Designing a minibinder against a bacterial putative pterin-4-alpha-carbinolamine dehydratase

Target sequence: MSDILDKNEIKENLDSLDGWIIKNNLLYKKFSFKTFMNAFSFMNIIADQSEKVDHHPKIINEYSTVEIELFTHSSSSITDKDFSLAKFIDNIYEEIFS

Starting binder: MSLKEKMEKKVEEIADELEKYKDEVIVKEIRLKRDGNISVRYKFRGEEKEDVIEVKFEGASLSELLNFIKDLMLELKSRGIDIDDLVFIYD

Here is the predicted structure of the unmutated complex.
Amino acid sequence: MSDILDKNEIKENLDSLDGWIIKNNLLYKKFSFKTFMNAFSFMNIIADQSEKVDHHPKIINEYSTVEIELFTHSSSSITDKDFSLAKFIDNIYEEIFS
Amino acid sequence: MSLKEKMEKKVEEIADELEKYKDEVIVKEIRLKRDGNISVRYKFRGEEKEDVIEVKFEGASLSELLNFIKDLMLELKSRGIDIDDLVFIYD
Repeated sequence: MSDILDKNEIKENLDSLDGWIIKNNLLYKKFSFKTFMNAFSFMNIIADQSEKVDHHPKIINEYSTVEIELFTHSSSSITDKDFSLAKFIDNIYEEIFS
Repeated sequence: MSLKEKMEKKVEEIADELEKYKDEVIVKEIRLKRDGNISVRYKFRGEEKEDVIEVKFEGASLSELLNFIKDLMLELKSRGIDIDDLVFIYD
């Protein structure tokens, strides 16, 4: 079974997430933190998971905010890998930083 | 020299260089590209022209690169070098 998603599957996955949108064909969310060190810790946890699953987001940090963009370049699309990492990111944000 | 030692030395080198102008320089952005290239973009107060310090570490993991950027930011702040907003882009 391919990890490439059709439009209905993307919509269903997107609807199951909170606050993620499709922006320029990328799965996108912005996170806010009280401090830079909290934002950095968040990014470092994402980096560790990204290395573990060999799938890497674009990360944009401005002091206490972090923007995440997810896309699967090898497939030129948003895939299950992107949604799986988005769920991981939401879980660590909710559990540790919210 | 080990990767860790190279990174520690590079933090000092960048900080030493910018400290020469600490009352006049503002660091605008630190960017990490997926190929491992790190750029430190800065300007002088009252000027629109920006300059860039580029750094690359062969074989560094994403976590090692992120820690280098953290160490650099903290070292610049400890030396009183003005950082506008820390902008980190992994791209």

All structures and outcomes here were predicted by a model, and none was measured.

1. The first step put isoleucine in place of the binder's Val25, a first-strand residue with no steady target contact. The design ranked higher and became the baseline. Ile25 made no steady contact either, but binder Leu66 gained contact with target Asn44, and binder Lys70 with target Phe36 and Met37, suggesting an indirect effect.

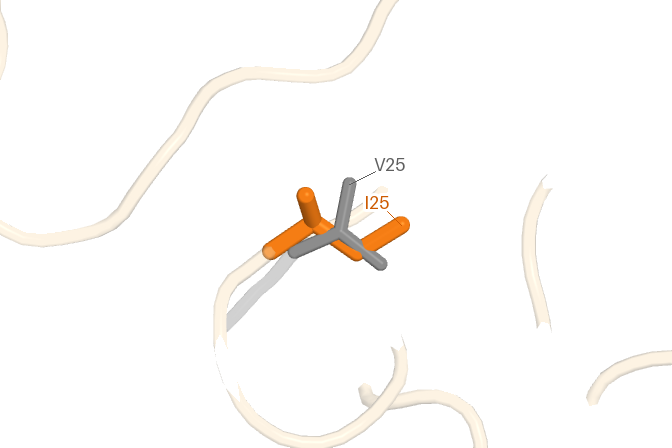
Isoleucine (orange) in place of Val25 (gray), with the old binder laid onto the new pose and no target residue (otherwise blue) near enough to draw. Only one of the repeated predictions is pictured each time, with dashes for its possible hydrogen bonds; a bond that most other predictions lack is treated as absent in the text.

2. Proline went in place of Leu62, which rested on target Ala47 and Glu51, and alanine in place of Ile89, which grazed target Lys58, Ile59 and Ile60. The variant ranked far lower and was dropped. The model could not place it confidently, perhaps because proline distorted the binder's second helix.

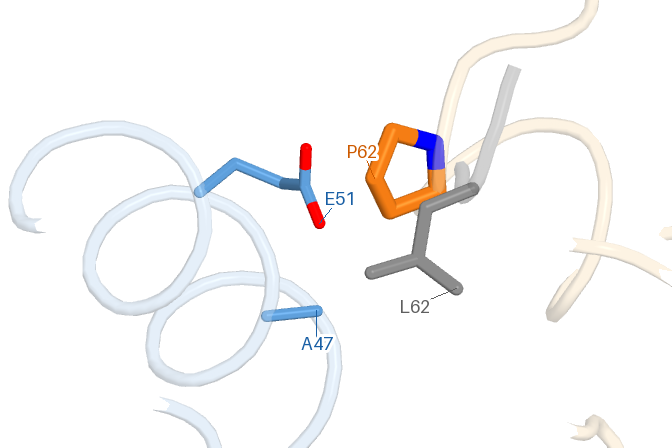
Proline in place of Leu62, beside target Ala47 and Glu51.

3. This step put alanine in place of Leu66, glutamine in place of Lys77 and methionine in place of Leu86. Leu66 had touched target Phe40 and Asn44, while Leu86 and, faintly, Lys77 met target Tyr63. Binding became far less likely, by the model. No reliable pose emerged, possibly because alanine covered too little of the target's helix.

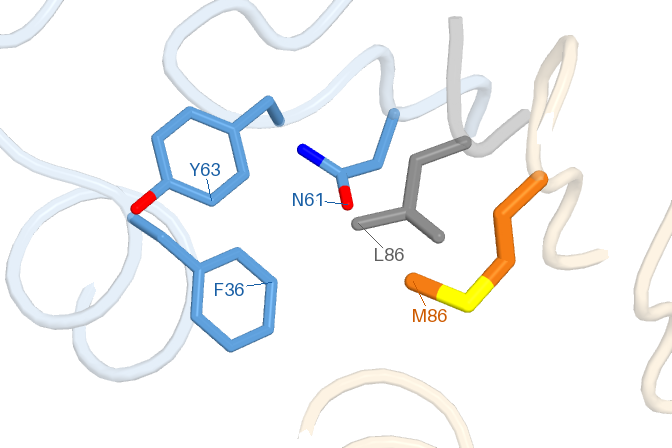
Methionine in place of Leu86, laid onto the earlier pose near target Phe36, Asn61 and Tyr63.

4. Lysine went in place of both Arg34, which hydrogen-bonded to the target backbone at His56 and Pro57, and Leu66, which lay against target Phe40 and Asn44. The modelled interaction got much weaker, and the pose was uncertain. Burying a charge at position 66 may have been costly, though neither replacement was tried alone.

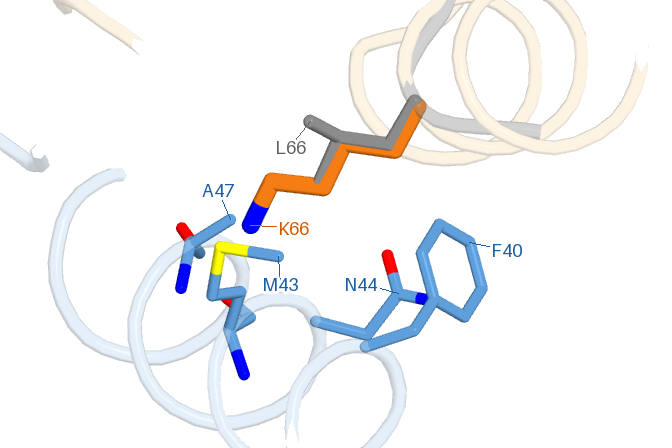
Lysine in place of Leu66, laid onto the earlier pose near target Phe40, Met43, Asn44 and Ala47.

5. Next came threonine in place of Asn37, histidine in place of Ser63 and methionine in place of Phe88. Asn37 had no steady partner, Ser63 brushed target Asn44, and Phe88 touched target Met43 and paired backbones with Asn61. The design ranked far higher, and all three replacements entered the baseline. His63 lay against target Asn44 and hydrogen-bonded to Asp48, while Met88 met target Ile60. Binder Leu66 shifted to target Met43, and binder Ile69 and Met73 reached target Phe40. Histidine's reach and methionine's flexibility may have seated the helix better.

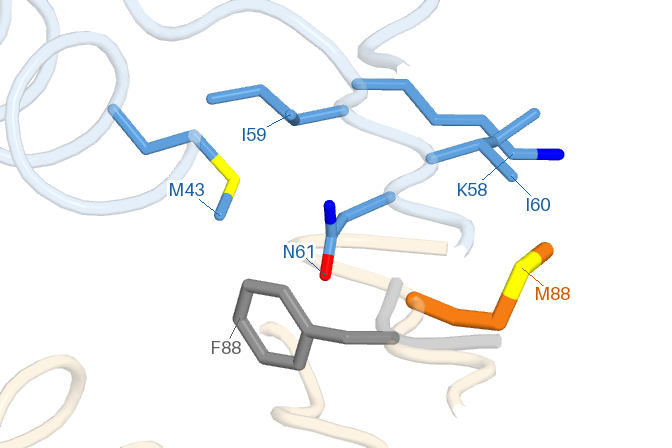
Methionine in place of Phe88, with target Met43 and Lys58 through Asn61.

6. Serine went in place of Met73, which touched target Phe36 and Phe40, and alanine in place of Met88, which touched target Ile60. The pair was predicted to weaken binding greatly. Ser73 hardly reached Phe36, and Ala88 paired backbones with target Ile59. Both short side chains probably left nonpolar surface uncovered.

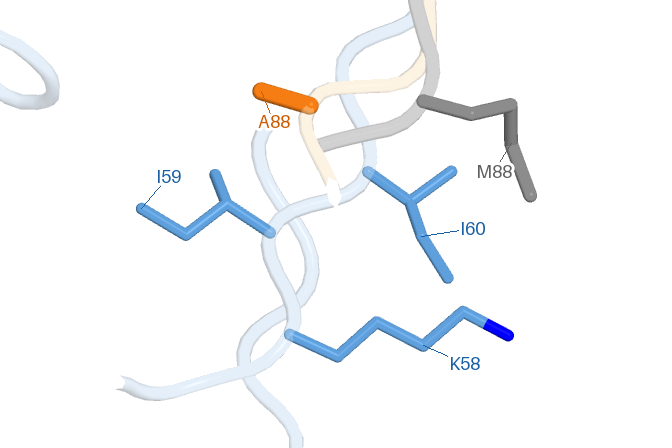
Alanine in place of Met88, with target Lys58, Ile59 and Ile60.

7. This step combined glutamine in place of Asn67, tryptophan in place of Lys70 and lysine in place of Met88. On the target, these had respectively hydrogen-bonded to Asn44, covered Phe36, Met37 and Phe40, and touched Ile60. The variant ranked far lower. Trp70 kept the same partners, but Gln67 lost the hydrogen bond and Lys88 only skimmed target Ile59, making those two the likelier causes.

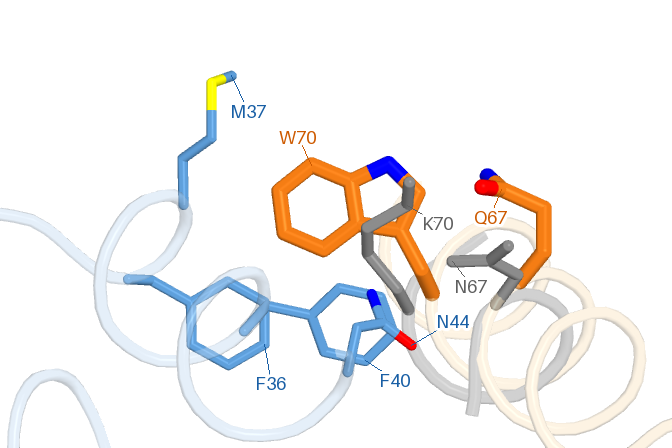
Tryptophan in place of Lys70 and glutamine in place of Asn67, with target Phe36, Met37, Phe40 and Asn44.

8. Arginine went in place of Lys70, phenylalanine in place of Leu86 and asparagine in place of Asp91. Lys70 had covered the target's Phe36 patch, Leu86 touched target Glu62, and Asp91 formed a salt bridge with target Lys58. The modelled interaction got weaker. Arg70 held the patch, Phe86 made only glancing contacts, and Asn91 hydrogen-bonded to target His73. Losing the charge pair may have contributed.

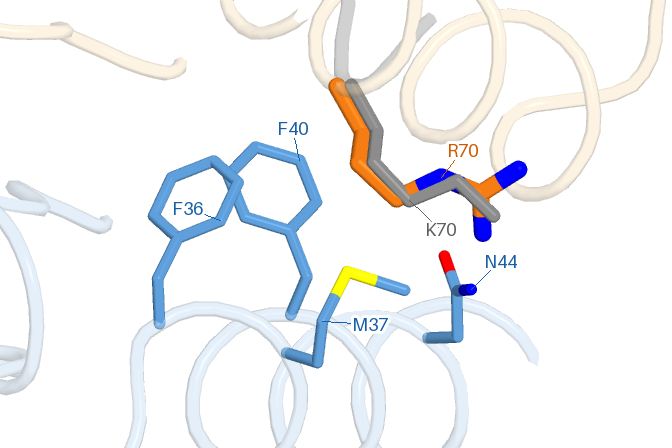
Arginine in place of Lys70, with target Phe36, Met37, Phe40 and Asn44.

9. The binder's second helix took glutamate in place of Leu62, glutamine in place of His63 and aspartate in place of Asn67. Leu62 had touched target Ala47 and Glu51, while the others hydrogen-bonded to target Asp48 and Asn44, respectively. By the model, this variant was much less likely to bind. Asp67 kept its bond, Gln63 did not, and Glu62 sat beside target Glu51. The acidic surface probably repelled the added negative charge.

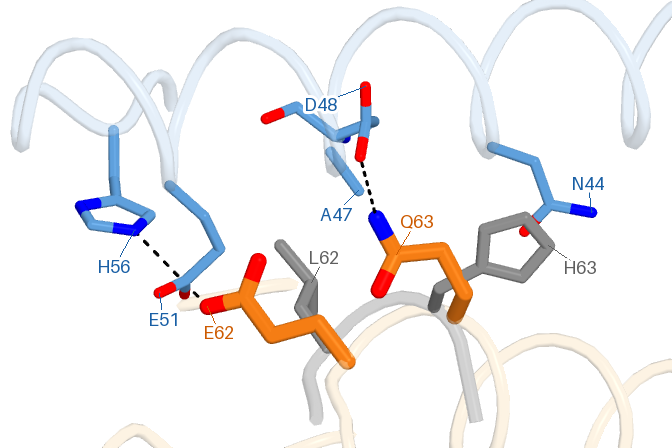
Glutamate in place of Leu62 and glutamine in place of His63, with target Asn44, Asp48, Glu51 and His56.

10. Glycine went in place of Leu66, which leaned on target Met43, and proline in place of Lys77, which brushed target Tyr63. The design ranked far lower and had no dependable pose. Both new residues tend to destabilize helices, so the binder's second helix may have suffered.

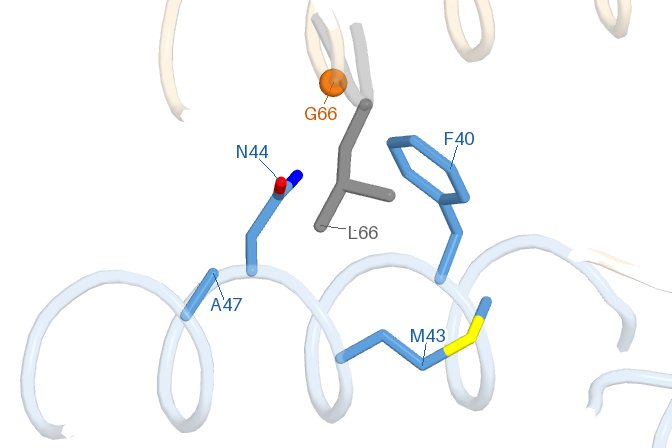
Glycine in place of Leu66, with target Phe40, Met43, Asn44 and Ala47.

11. A single replacement put phenylalanine back in place of Met88, which touched target Ile60. This was predicted to weaken binding sharply. Phe88 paired backbones with target Ile59, while binder Leu66, Asn67 and Ile69 lost contacts with the target's helix. The rigid ring may have unseated them, which suggests that methionine contributed to the gain in step 5.

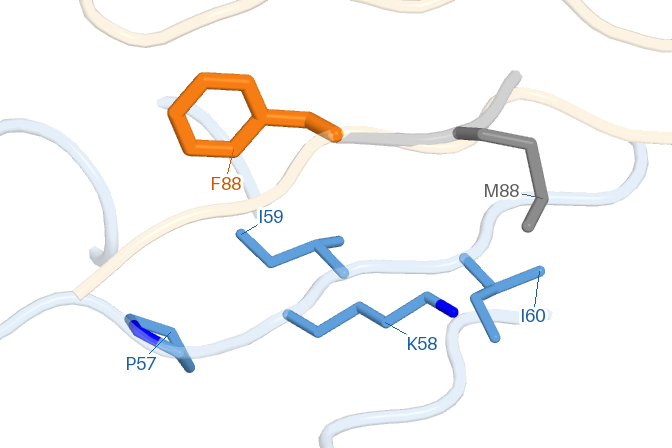
Phenylalanine in place of Met88, with target Pro57 through Ile60.

12. Tyrosine went in place of Asp85, which paired backbones with target Tyr63, and asparagine in place of Asp91, the salt-bridge partner of target Lys58. The modelled interaction got far weaker. Tyr85 rested on target Glu62, and Asn91 hydrogen-bonded to target His56 and His73. With both ends changing partners, the binder's last strand may have slipped.

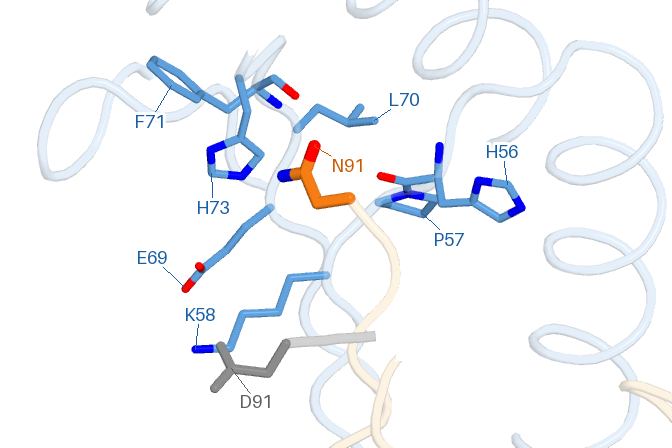
Asparagine in place of Asp91, with the old binder laid onto the new pose near target His56, Lys58 and His73.

13. This step put phenylalanine in place of Leu62, which touched target Ala47 and Glu51, and serine in place of His63, which touched target Asn44 and Asp48. The variant ranked lower. Phe62 additionally reached target Ser50 and His56, and Ser63 still hydrogen-bonded to Asp48. Losing histidine's packing, along with binder Asp91's salt bridge, may have outweighed the ring's new contacts.

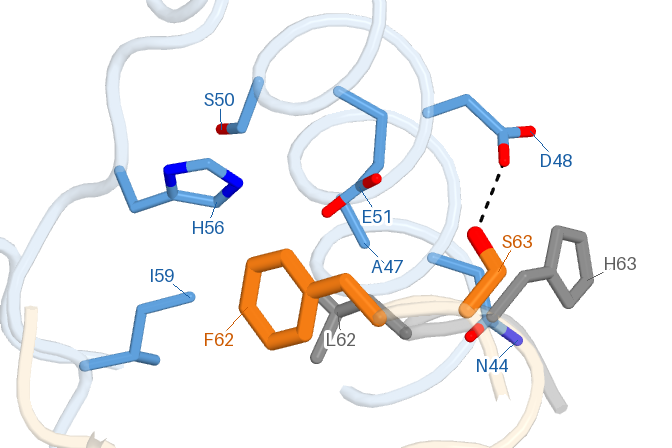
Phenylalanine in place of Leu62 and serine in place of His63, with target Ala47, Asp48, Ser50, Glu51 and His56.

14. Phenylalanine went in place of Leu66, arginine in place of Ile69 and glutamate in place of Tyr90. Their target partners had been Met43, Phe40 and His56, respectively. Predicted binding weakened greatly. Phe66 spread over target Phe40, Met43 and Asn44, and Arg69 hydrogen-bonded to target Asn61, but Glu90 made little contact. Trading two packing side chains for charged ones was a plausible cause.

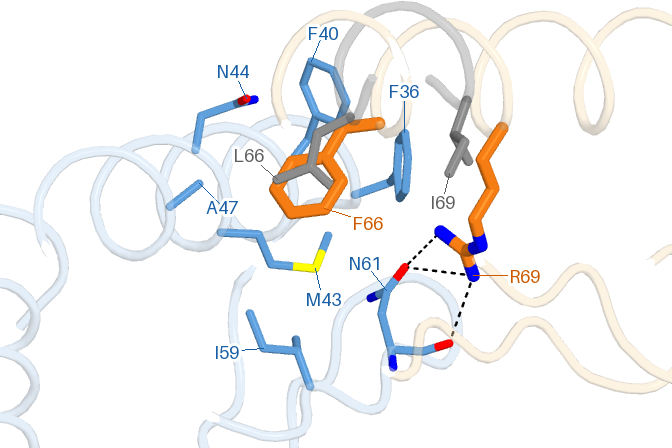
Phenylalanine in place of Leu66 and arginine in place of Ile69, with target Phe40, Met43, Asn44 and Asn61.

15. Tyrosine went in place of Leu62, which touched target Ala47 and Glu51, and isoleucine in place of Met88, which touched target Ile60. The modelled interaction got much stronger, and both replacements joined the baseline. Tyr62 kept leucine's partners and added target His56. Ile88 paired backbones with target Asn61, and binder Tyr90 now did so with target Ile59. Tyrosine's ring may suit this partly polar patch, and beta-branched isoleucine favors strands, but their contributions were not separated.

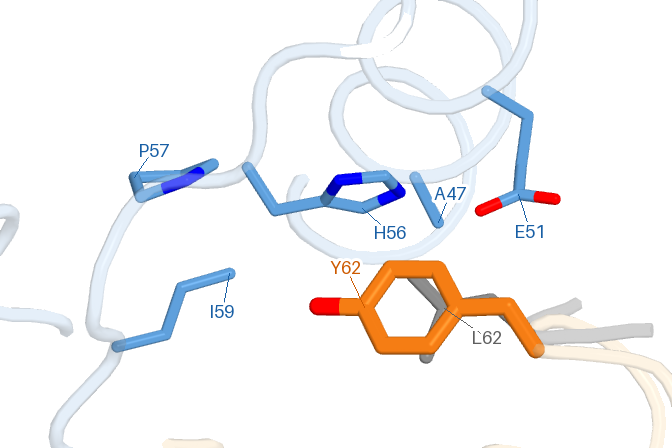
Tyrosine in place of Leu62, with target Ala47, Glu51, His56, Pro57 and Ile59.

16. Next came phenylalanine in place of Leu74, which rested on target Phe36, and glutamate in place of Leu86, which grazed target Asn61 and Glu62. The design ranked far lower. Phe74 touched both Phe36 and target Met37, and Glu86 stayed peripheral. The contacts did not explain the drop.

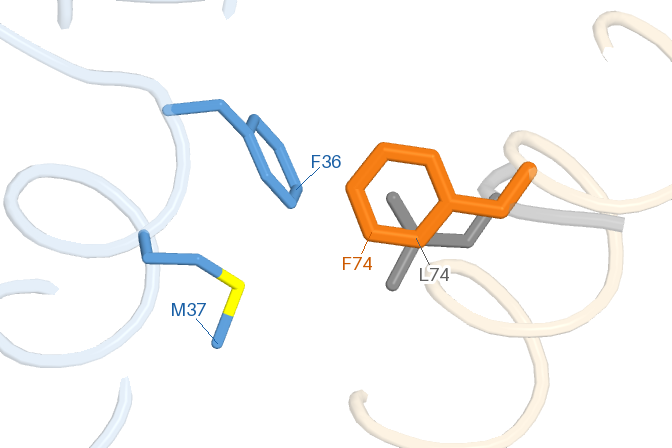
Phenylalanine in place of Leu74, with target Phe36 and Met37.

17. This step put aspartate in place of Asn67, leucine in place of Ile88 and tryptophan in place of Tyr90. Asn67 had brushed target Phe40, while the others paired backbones with target Asn61 and Ile59. The model judged binding far less likely. Leu88 met target Met43 and Trp90 met target His56, but both lost their backbone bonds, suggesting a disturbed strand pairing.

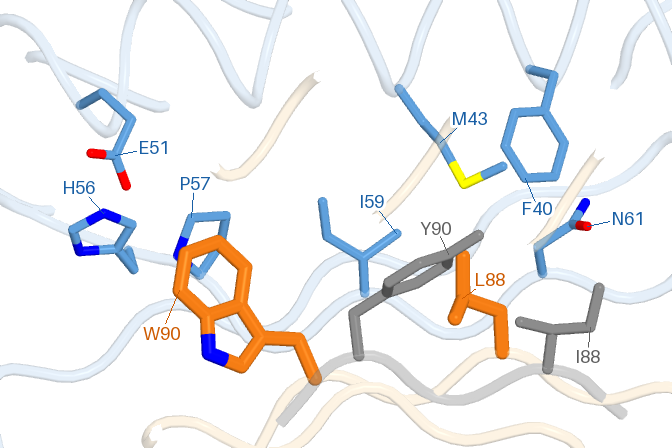
Tryptophan in place of Tyr90 and leucine in place of Ile88, with target Met43, His56, Ile59 and Asn61.

18. Valine went in place of Leu74, which touched target Phe36, and glutamine in place of Asp91, by now only skimming target Pro57 and Lys58. The modelled interaction got much weaker. Gln91 lay against target His56, while Val74 had no steady contact. Valine was probably too short to reach Phe36, and it also suits helices less well.

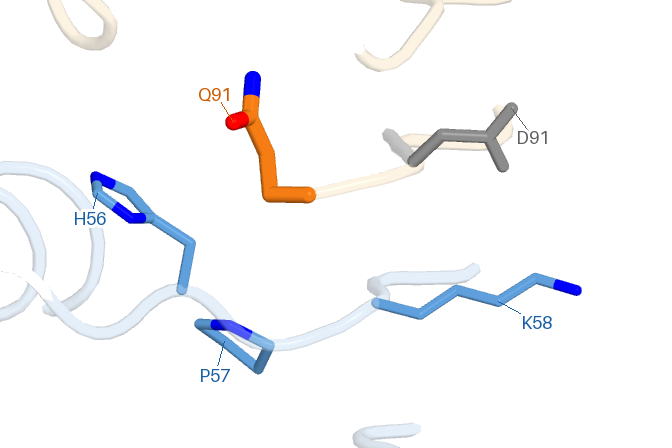
Glutamine in place of Asp91, with target His56, Pro57 and Lys58.

19. Glutamine went in place of Tyr90, which lay against target Met43 and Ile59 and paired backbones with the latter. The variant ranked far lower. Gln90 only grazed target Pro57, binder Val87 and Ile89 took up the backbone pairing, and binder Arg34 lost target His73. The tyrosine ring apparently helped hold the strand in register.

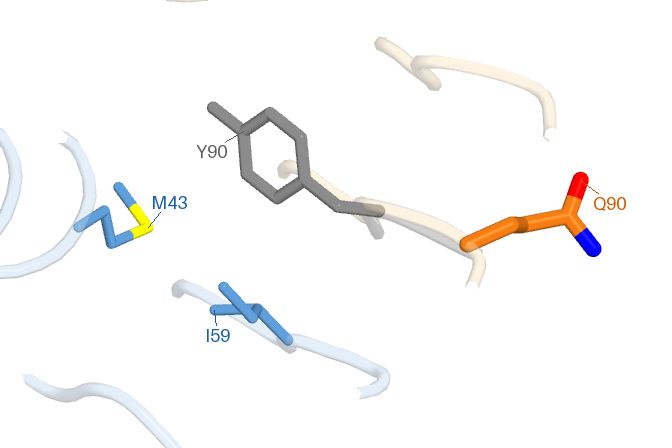
Glutamine in place of Tyr90, with target Met43 and Ile59.

The best design was the baseline from step 15, which carried Ile25, Thr37, Tyr62, His63 and Ile88. It ranked far higher than the start and had a confidently predicted interface.

Final binder: MSLKEKMEKKVEEIADELEKYKDEIIVKEIRLKRDGTISVRYKFRGEEKEDVIEVKFEGASYHELLNFIKDLMLELKSRGIDIDDLVIIYD

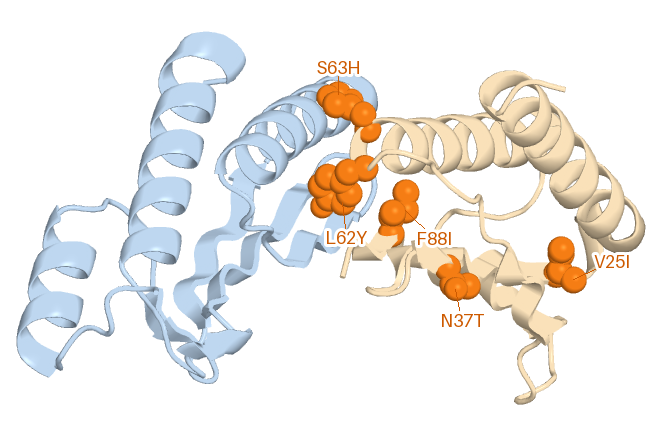
The final complex, with the target pale blue, the binder pale orange and side chains that differ from the start as orange spheres.

The predictions favor a binder that lays a helix along the target's helix and pairs a strand with the target's strand. On the binder's helix, they favor tyrosine at 62 against target Ala47, Glu51 and His56, and histidine at 63 to hydrogen-bond with target Asn44 and Asp48. Leucine at 66 and the long side chains of Lys70, Met73 and Leu74, the last three covering target Phe36, also appear worth keeping, although the evidence for all these helix positions came from combined replacements.

On the binder's last strand, the predictions favor isoleucine at 88, or methionine over phenylalanine, and tyrosine at 90 against target Met43 and Ile59. Elsewhere, binder Arg34 adds a hydrogen bond to target His73, and isoleucine is preferred to valine at 25. The predictions argue against proline or glycine in the contact helix, negative charge near target Asp48 and Glu51, and small or charged residues where nonpolar side chains do the packing.